# Side-chain preferences of a minibinder against the ferric uptake regulation protein

The binder covers a largely helical surface of the ferric uptake regulation protein from unclassified Hyphomicrobiales, where aromatic and aliphatic side chains lie among arginines and glutamates. All structures and binding outcomes here are computational predictions, and none has been measured.

Target sequence: MTPEKRSSALKKKAAASLLGRAERLCRDNNLRFTPMRRRVLQELATSAEPLTAYDLADRVRDEKRVAPVTVYRALEFLLEAKLIHRIVIRNAYTPCDHAPHHDHTPVFLVCTQCGTVDEIPSENFEHDLSETIAEVGFQPKSRVFEIEGECAKCHAAR

Starting binder, 68 residues: SDFLDALPEDERRFLRNRFDDAFFESRRERGLSAFDEGGDPENAKEDARFDRYFRAFSERELAAFRRQ

In silico complex, binder last:
Amino acid sequence: MTPEKRSSALKKKAAASLLGRAERLCRDNNLRFTPMRRRVLQELATSAEPLTAYDLADRVRDEKRVAPVTVYRALEFLLEAKLIHRIVIRNAYTPCDHAPHHDHTPVFLVCTQCGTVDEIPSENFEHDLSETIAEVGFQPKSRVFEIEGECAKCHAAR
Amino acid sequence: SDFLDALPEDERRFLRNRFDDAFFESRRERGLSAFDEGGDPENAKEDARFDRYFRAFSERELAAFRRQ
């Protein structure tokens, strides 16, 4: 299995897990996991790269006429539920690879060549970061790292 | 064709950031719930306002961007 095919298979498994988490979260909190909320999450979870709100509007349009605001409302829901993240440097959205967790620090590796985004674990250095922040008395409300670079696939293709 | 589809890529990229921020910021300022699916009249009002506002906001932001 090529690295590209292995990555795609991992995306599909992660998508099924993420959709399952979303369904459970909605059930447990008396929220509706509406068809649009599910469709937007599915499109994000199965995409090889982050999608903009415009990408999503285009993808969902063929099923029904969809106002852009409907996509933005679904994104708002998914962001608040911590099922997706916004990648600010790409102005795009990507699924969360981890179960929603109170204080984990998302770390995204953003490839400038192919546009893929991977989230890496932060647990091993998150404690040290929190200690350093605490030493200066800063009270963080949120933390996100976006790291631009070149992925192994693009680097190897040189 | 869609108004945005007719724009150069740099202008579309500029507006993408501005739209997302404007939408989420306005809703946060009004205290609107992210979890409401359209039952709250205030959410419905804001959705309708955003749809009407979309083009005017885009034209205003593009004018500012183009002046840089």

Each candidate is made from, and compared with, the working design, meaning the best design so far.

## The loop and its flanking helices

The first candidate changes phenylalanine 35 to isoleucine and aspartate 36 to glutamate in the binder's loop. Predicted binding is greatly reduced, and the binder cannot be placed reliably. The original Phe35 rests against target Leu31, Phe77, Glu80 and Ala81, whereas Asp36 has no stable partner, so losing the ring is the likelier cause.

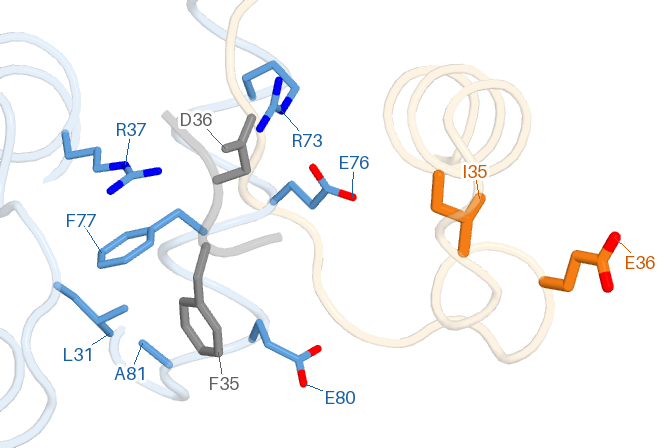
Phenylalanine 35 to isoleucine and aspartate 36 to glutamate, overlaid on the earlier pose, with old side chains gray, new ones orange and target residues, including Leu31 and Phe77, blue. Here and below, any dashes link polar atoms that lie close in one sampled model; the discussion ignores those that don't recur across predictions.

Changing leucine 4 to valine in helix 1 and leucine 32 to methionine in the loop reduces predicted binding. The leucines only graze target Tyr54 and Glu76, respectively, and their replacements make no lasting contact. Such small differences explain little.

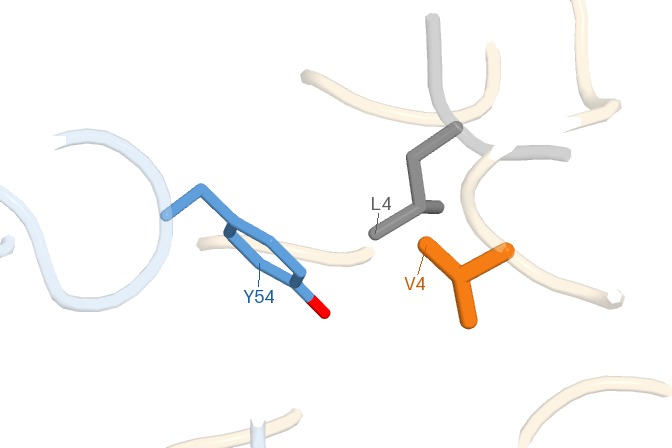
Leucine 4 to valine, with target Tyr54.

With arginine 16 to lysine and phenylalanine 24 to tyrosine in helix 2, plus phenylalanine 50 to tyrosine in helix 3, predicted binding is sharply reduced. The original residues meet target Tyr54, the Glu76 and Leu79 pair, and Val69, respectively. Burying new hydroxyl groups may be costly, but no dependable model shows this.

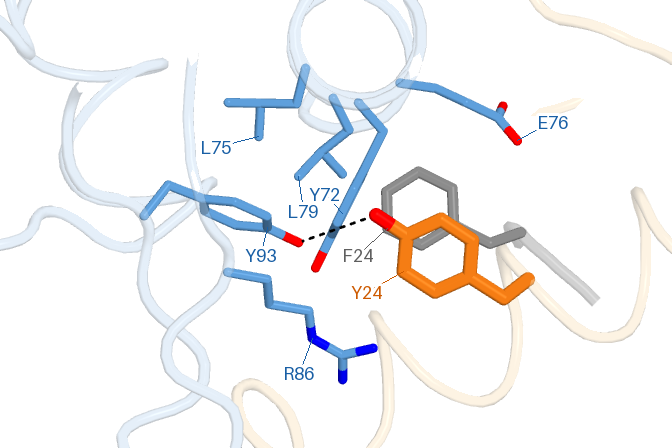
Phenylalanine 24 to tyrosine, with target Tyr72, Leu75, Glu76 and Leu79.

Asparagine 17 to threonine in helix 2, paired with glutamate 37 to tryptophan in the loop, greatly reduces predicted binding. Binder Asn17 brushes target Asn91, and binder Glu37 sits at the fringe of target Arg32, Arg37 and Arg73. An acid may suit that basic patch, although the candidate's own placement is uncertain.

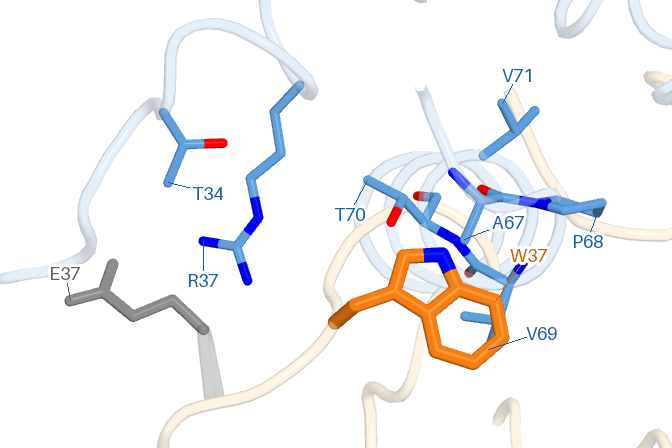
Glutamate 37 to tryptophan, overlaid on the earlier pose, with target Thr34, Arg37 and Val69.

The next candidate combines aspartate 21 to tryptophan in helix 2 with phenylalanine 35 to leucine and glutamate 37 to phenylalanine. Predicted binding is much reduced, and no credible complex emerges. The edits remove both the charge that pairs with target Arg86 and the ring beside target Phe77, and either could matter.

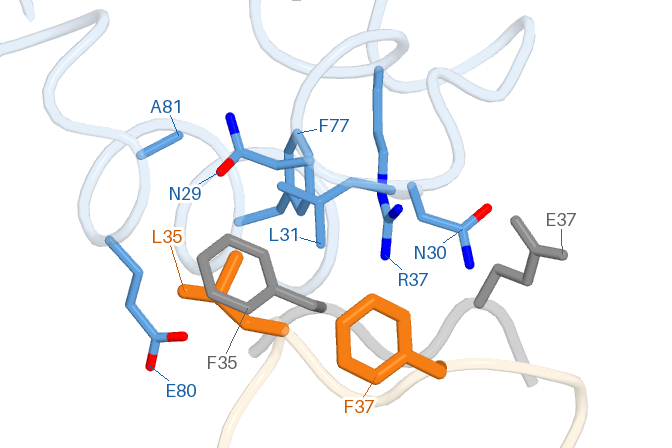
Phenylalanine 35 to leucine and glutamate 37 to phenylalanine, with target Leu31, Arg37 and Phe77.

Editing phenylalanine 24 to threonine and phenylalanine 35 to tyrosine leaves predicted binding far lower. Threonine offers less nonpolar surface to target Leu79, and tyrosine adds a polar group to the ring that lay against target Leu31. Both explanations are tentative because the binding geometry is unresolved.

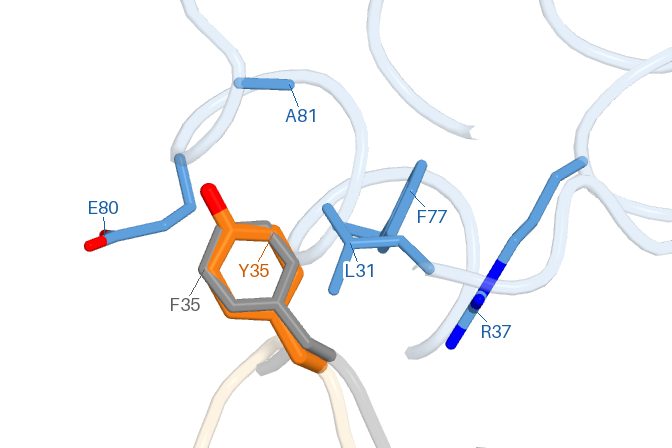
Phenylalanine 35 to tyrosine, with target Leu31, Phe77, Glu80 and Ala81.

## Helix 2 and the target's tyrosines

Phenylalanine 19 to glutamate in helix 2 and serine 33 to lysine in the loop together reduce predicted binding severely. Binder Phe19 lies against target Tyr54 and Tyr72, while binder Ser33 has no regular contact. A charge may be unwelcome beside those rings, but the new contacts cannot be modelled with confidence.

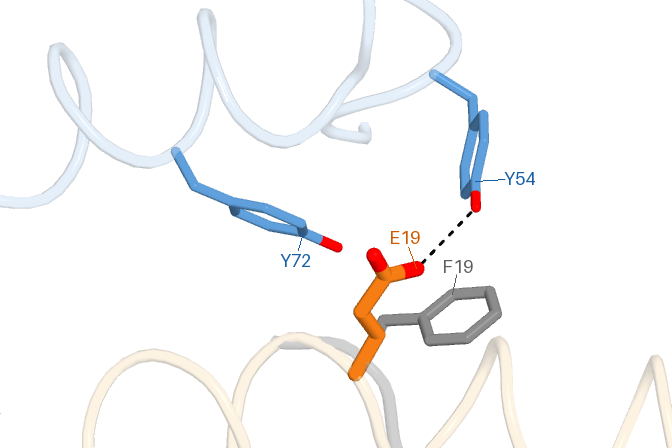
Phenylalanine 19 to glutamate, with target Tyr54 and Tyr72.

Within helix 2, arginine 16 to phenylalanine, aspartate 20 to isoleucine and phenylalanine 24 to isoleucine greatly improve predicted binding. Where binder Arg16 met only target Tyr54, Phe16 also reaches target Ala53, Ala57, Pro68 and Val71. Binder Ile20 gives up the aspartate's hydrogen bonds to target Tyr72 and Tyr93 and settles against target Ala53, Pro68 and Tyr72. Binder Ile24 keeps target Glu76 and Leu79 and adds Tyr72.

The binder also shifts, bringing its Leu4 onto target Pro68 and its Glu9 into a hydrogen bond with target Tyr54, while its Phe23 leaves target Arg73. Fuller burial of a nonpolar patch probably underlies the gain, though no single edit can be credited. This candidate becomes the working design.

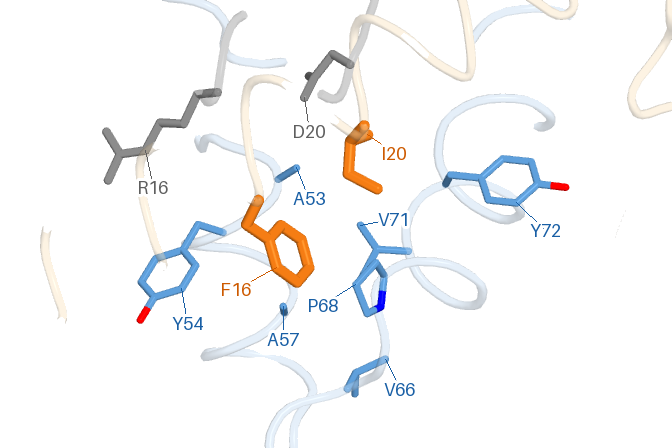
Aspartate 20 to isoleucine and arginine 16 to phenylalanine, with target Ala53, Tyr54, Pro68 and Tyr72.

Returning phenylalanine 16 to arginine and isoleucine 24 to phenylalanine strongly reduces predicted binding. The binder moves again: its Arg16 hydrogen bonds to target Tyr54 but misses the surrounding patch, and its Phe24 lacks the contact with target Leu79. Binder Ile20 is still present, so it cannot sustain the earlier gain alone.

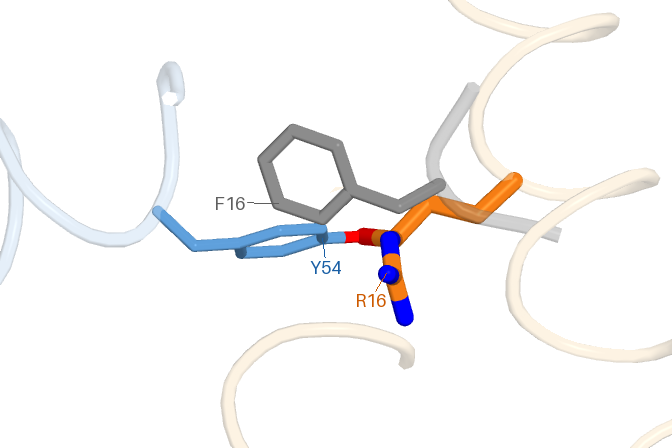
Phenylalanine 16 to arginine, with target Tyr54 and the old binder overlaid on the new pose.

## The loop's aromatic site and the surface around target Tyr72

A candidate carrying leucine 4 to isoleucine, phenylalanine 23 to leucine in helix 2 and phenylalanine 35 to tryptophan shows reduced predicted binding. Binder Ile4 loses target Pro68, while binder Leu23 retains target Tyr72. The tryptophan extends to target Leu25 and Asn29 and makes a backbone hydrogen bond with target Glu80, so a wider reach does not guarantee a better prediction.

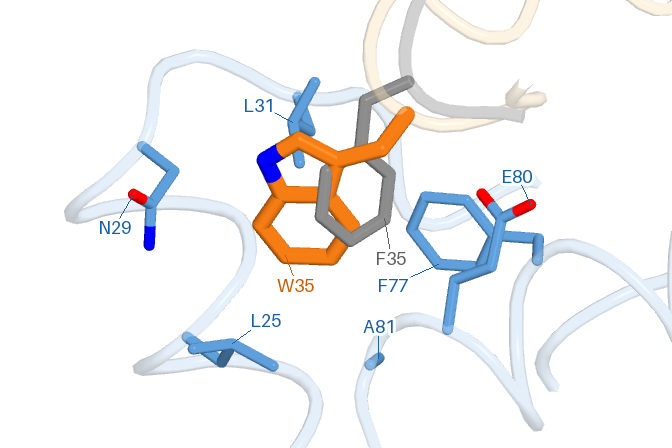
Phenylalanine 35 to tryptophan, with target Leu25, Asn29, Leu31 and Phe77.

After isoleucine 20 to leucine and phenylalanine 23 to tyrosine, predicted binding is reduced. Both positions still touch target Tyr72, but the leucine trades target Ala53 and Pro68 for Tyr93, and binder Ile24 loses target Tyr72 and Leu79. Isoleucine branches closer to the backbone than leucine, a shape that may fit this site better.

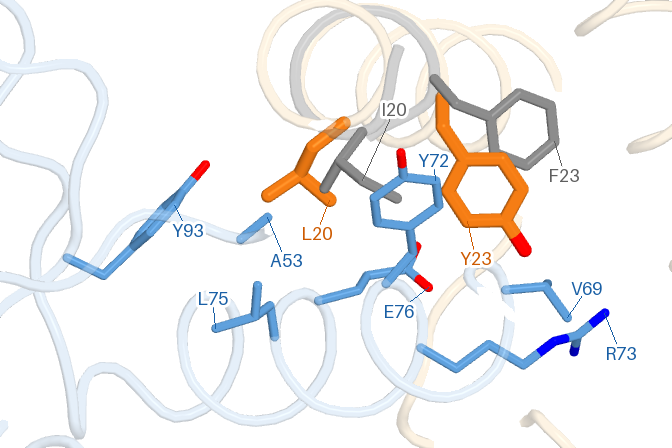
Isoleucine 20 to leucine and phenylalanine 23 to tyrosine, with target Ala53, Tyr72 and Tyr93.

Pairing arginine 27 to tyrosine in helix 2 with phenylalanine 35 to leucine greatly reduces predicted binding. The tyrosine touches target Glu76 but cannot replace the arginine's salt bridge to it. The leucine keeps target Phe77 and Glu80 while losing Leu31 and Ala81. The binder also shifts, and its Glu37 loses a salt bridge to target Arg37, suggesting that charge pairing and packing both suffer.

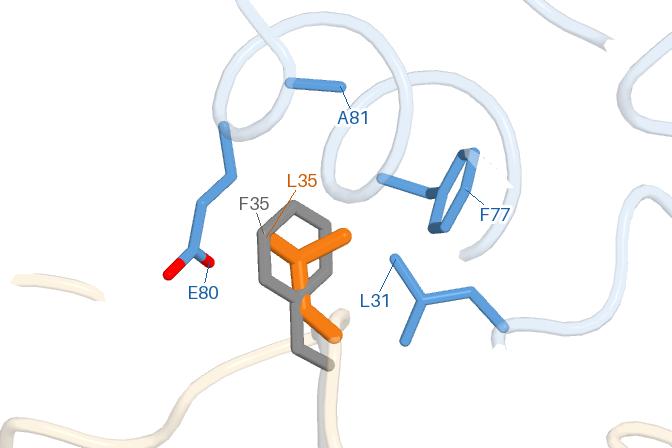
Phenylalanine 35 to leucine, with target Leu31, Phe77, Glu80 and Ala81.

Isoleucine 20 to alanine, phenylalanine 23 to tyrosine and arginine 27 to valine give reduced predicted binding. The short alanine no longer reaches target Ala53 or Pro68, and the valine forfeits the salt bridge to target Glu76. The tyrosine adds target Val69 and Arg73, apparently without making up the difference.

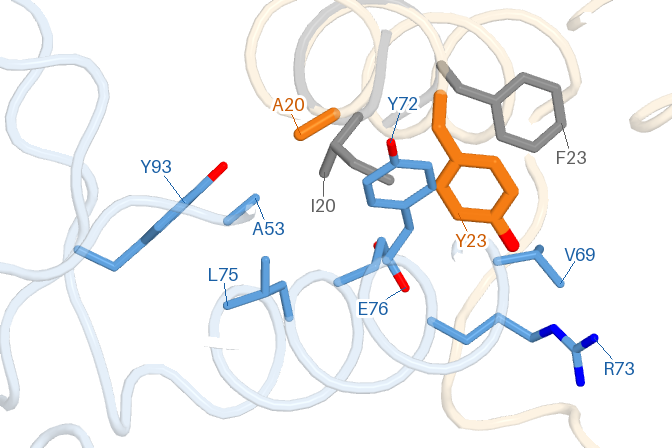
Isoleucine 20 to alanine and phenylalanine 23 to tyrosine, with target Ala53, Val69, Tyr72 and Arg73.

## The flanks of the interface

Changing glutamate 37 to isoleucine and phenylalanine 50 to tryptophan lowers predicted binding. The glutamate paired with target Arg37, and the phenylalanine covered target Pro68, Val69 and Tyr72. Neither replacement holds a contact, and binder Ile20 loses target Ala53 and Pro68. Tryptophan may be too bulky here, though the missing charge could also contribute.

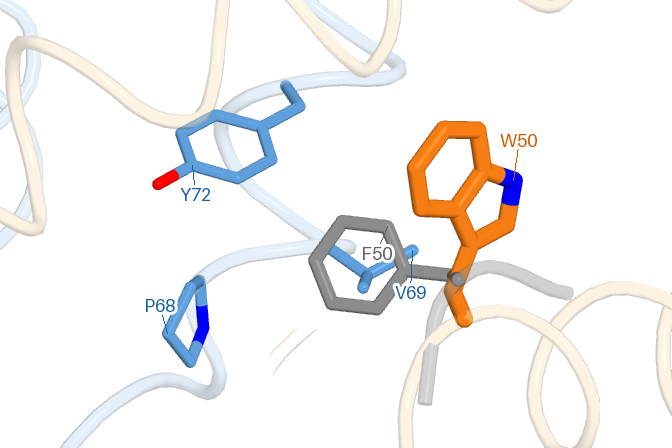
Phenylalanine 50 to tryptophan, with target Pro68, Val69 and Tyr72.

With glutamate 9 to glutamine and arginine 13 to valine, both in helix 2, predicted binding is essentially unchanged, and the working design stays. Position 9 loses its hydrogen bond to target Tyr54, while position 13 still touches that ring but loses a salt bridge to target Asp55. These polar links may add little because water competes for them.

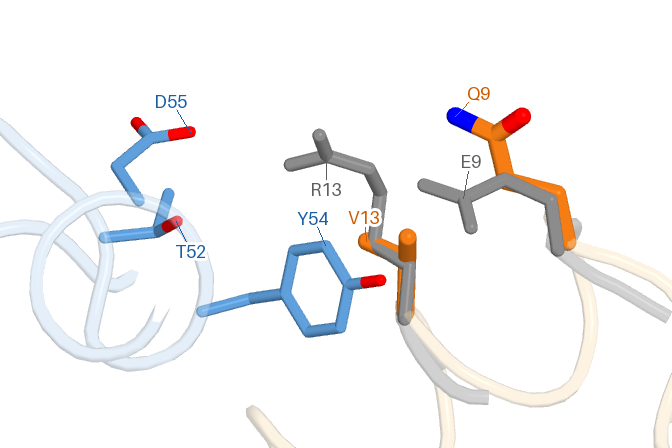
Arginine 13 to valine and glutamate 9 to glutamine, with target Thr52, Tyr54 and Asp55.

Phenylalanine 23 to threonine with arginine 27 to histidine reduces predicted binding. The threonine still meets target Tyr72, and the histidine hydrogen bonds to target Tyr72 and Glu76. A mostly neutral histidine may be a poor substitute for the salt-bridging arginine, and threonine has less surface to bury than phenylalanine.

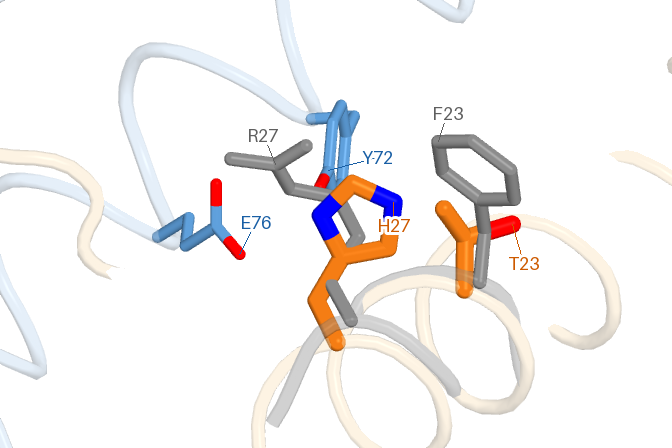
Arginine 27 to histidine and phenylalanine 23 to threonine, with target Tyr72 and Glu76.

Editing phenylalanine 19 to glycine and aspartate 21 to alanine improves predicted binding, and both edits are kept. In the working design, binder Phe19 has no persistent contact, and glycine makes none either. The alanine gives up a salt bridge to target Arg86, while binder Asp5 gains one with target Arg65. That new bridge also appears in several candidates with reduced predicted binding, so the contacts leave the improvement unexplained.

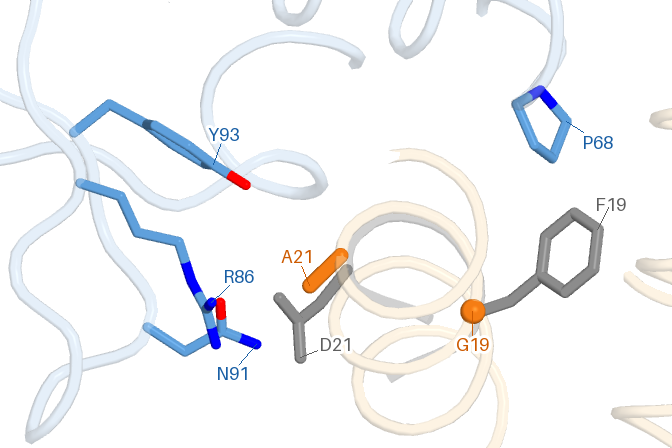
Aspartate 21 to alanine and phenylalanine 19 to glycine, with target Pro68, Arg86, Asn91 and Tyr93.

## The whole interface

This last candidate is the best overall, carrying Phe16, Gly19, Ile20, Ala21 and Ile24. Its interface is confidently modelled, and its predicted binding is greatly improved over the start.

Final binder: SDFLDALPEDERRFLFNRGIAAFIESRRERGLSAFDEGGDPENAKEDARFDRYFRAFSERELAAFRRQ

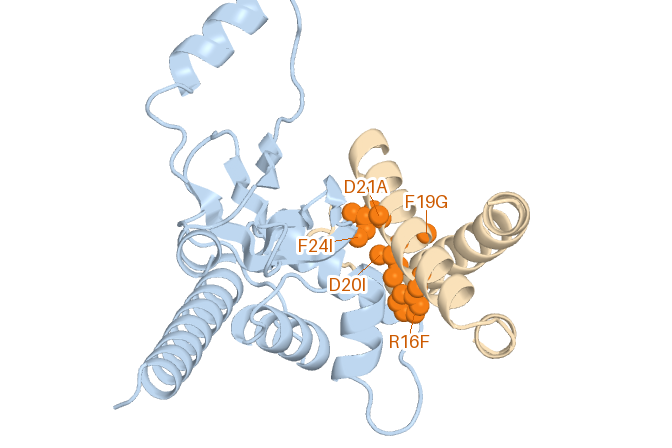
The final complex, with the target pale blue, the binder pale orange and side chains that differ from the start as orange spheres.

The predictions favor a nonpolar face on binder helix 2: phenylalanine at 16 against target Ala53, Tyr54 and Pro68, isoleucine at 20 against target Pro68 and Tyr72, and isoleucine at 24 against target Leu75 and Leu79. Around it, they favor arginine at 27 to pair with target Glu76, and phenylalanines at 23, 35 and 50 to cover target Tyr72, Phe77 and Val69, respectively. The charges at binder positions 9, 13 and 21 appear dispensable, as does the ring at 19 once it has left the interface.

Because the edits come in groups, each preference is an inference. On that basis, the predictions argue against basic residues at binder position 16, leucine or alanine at 20, removing the charge at 27 or 37, and replacing the phenylalanine at 35 or 50, even with another aromatic residue.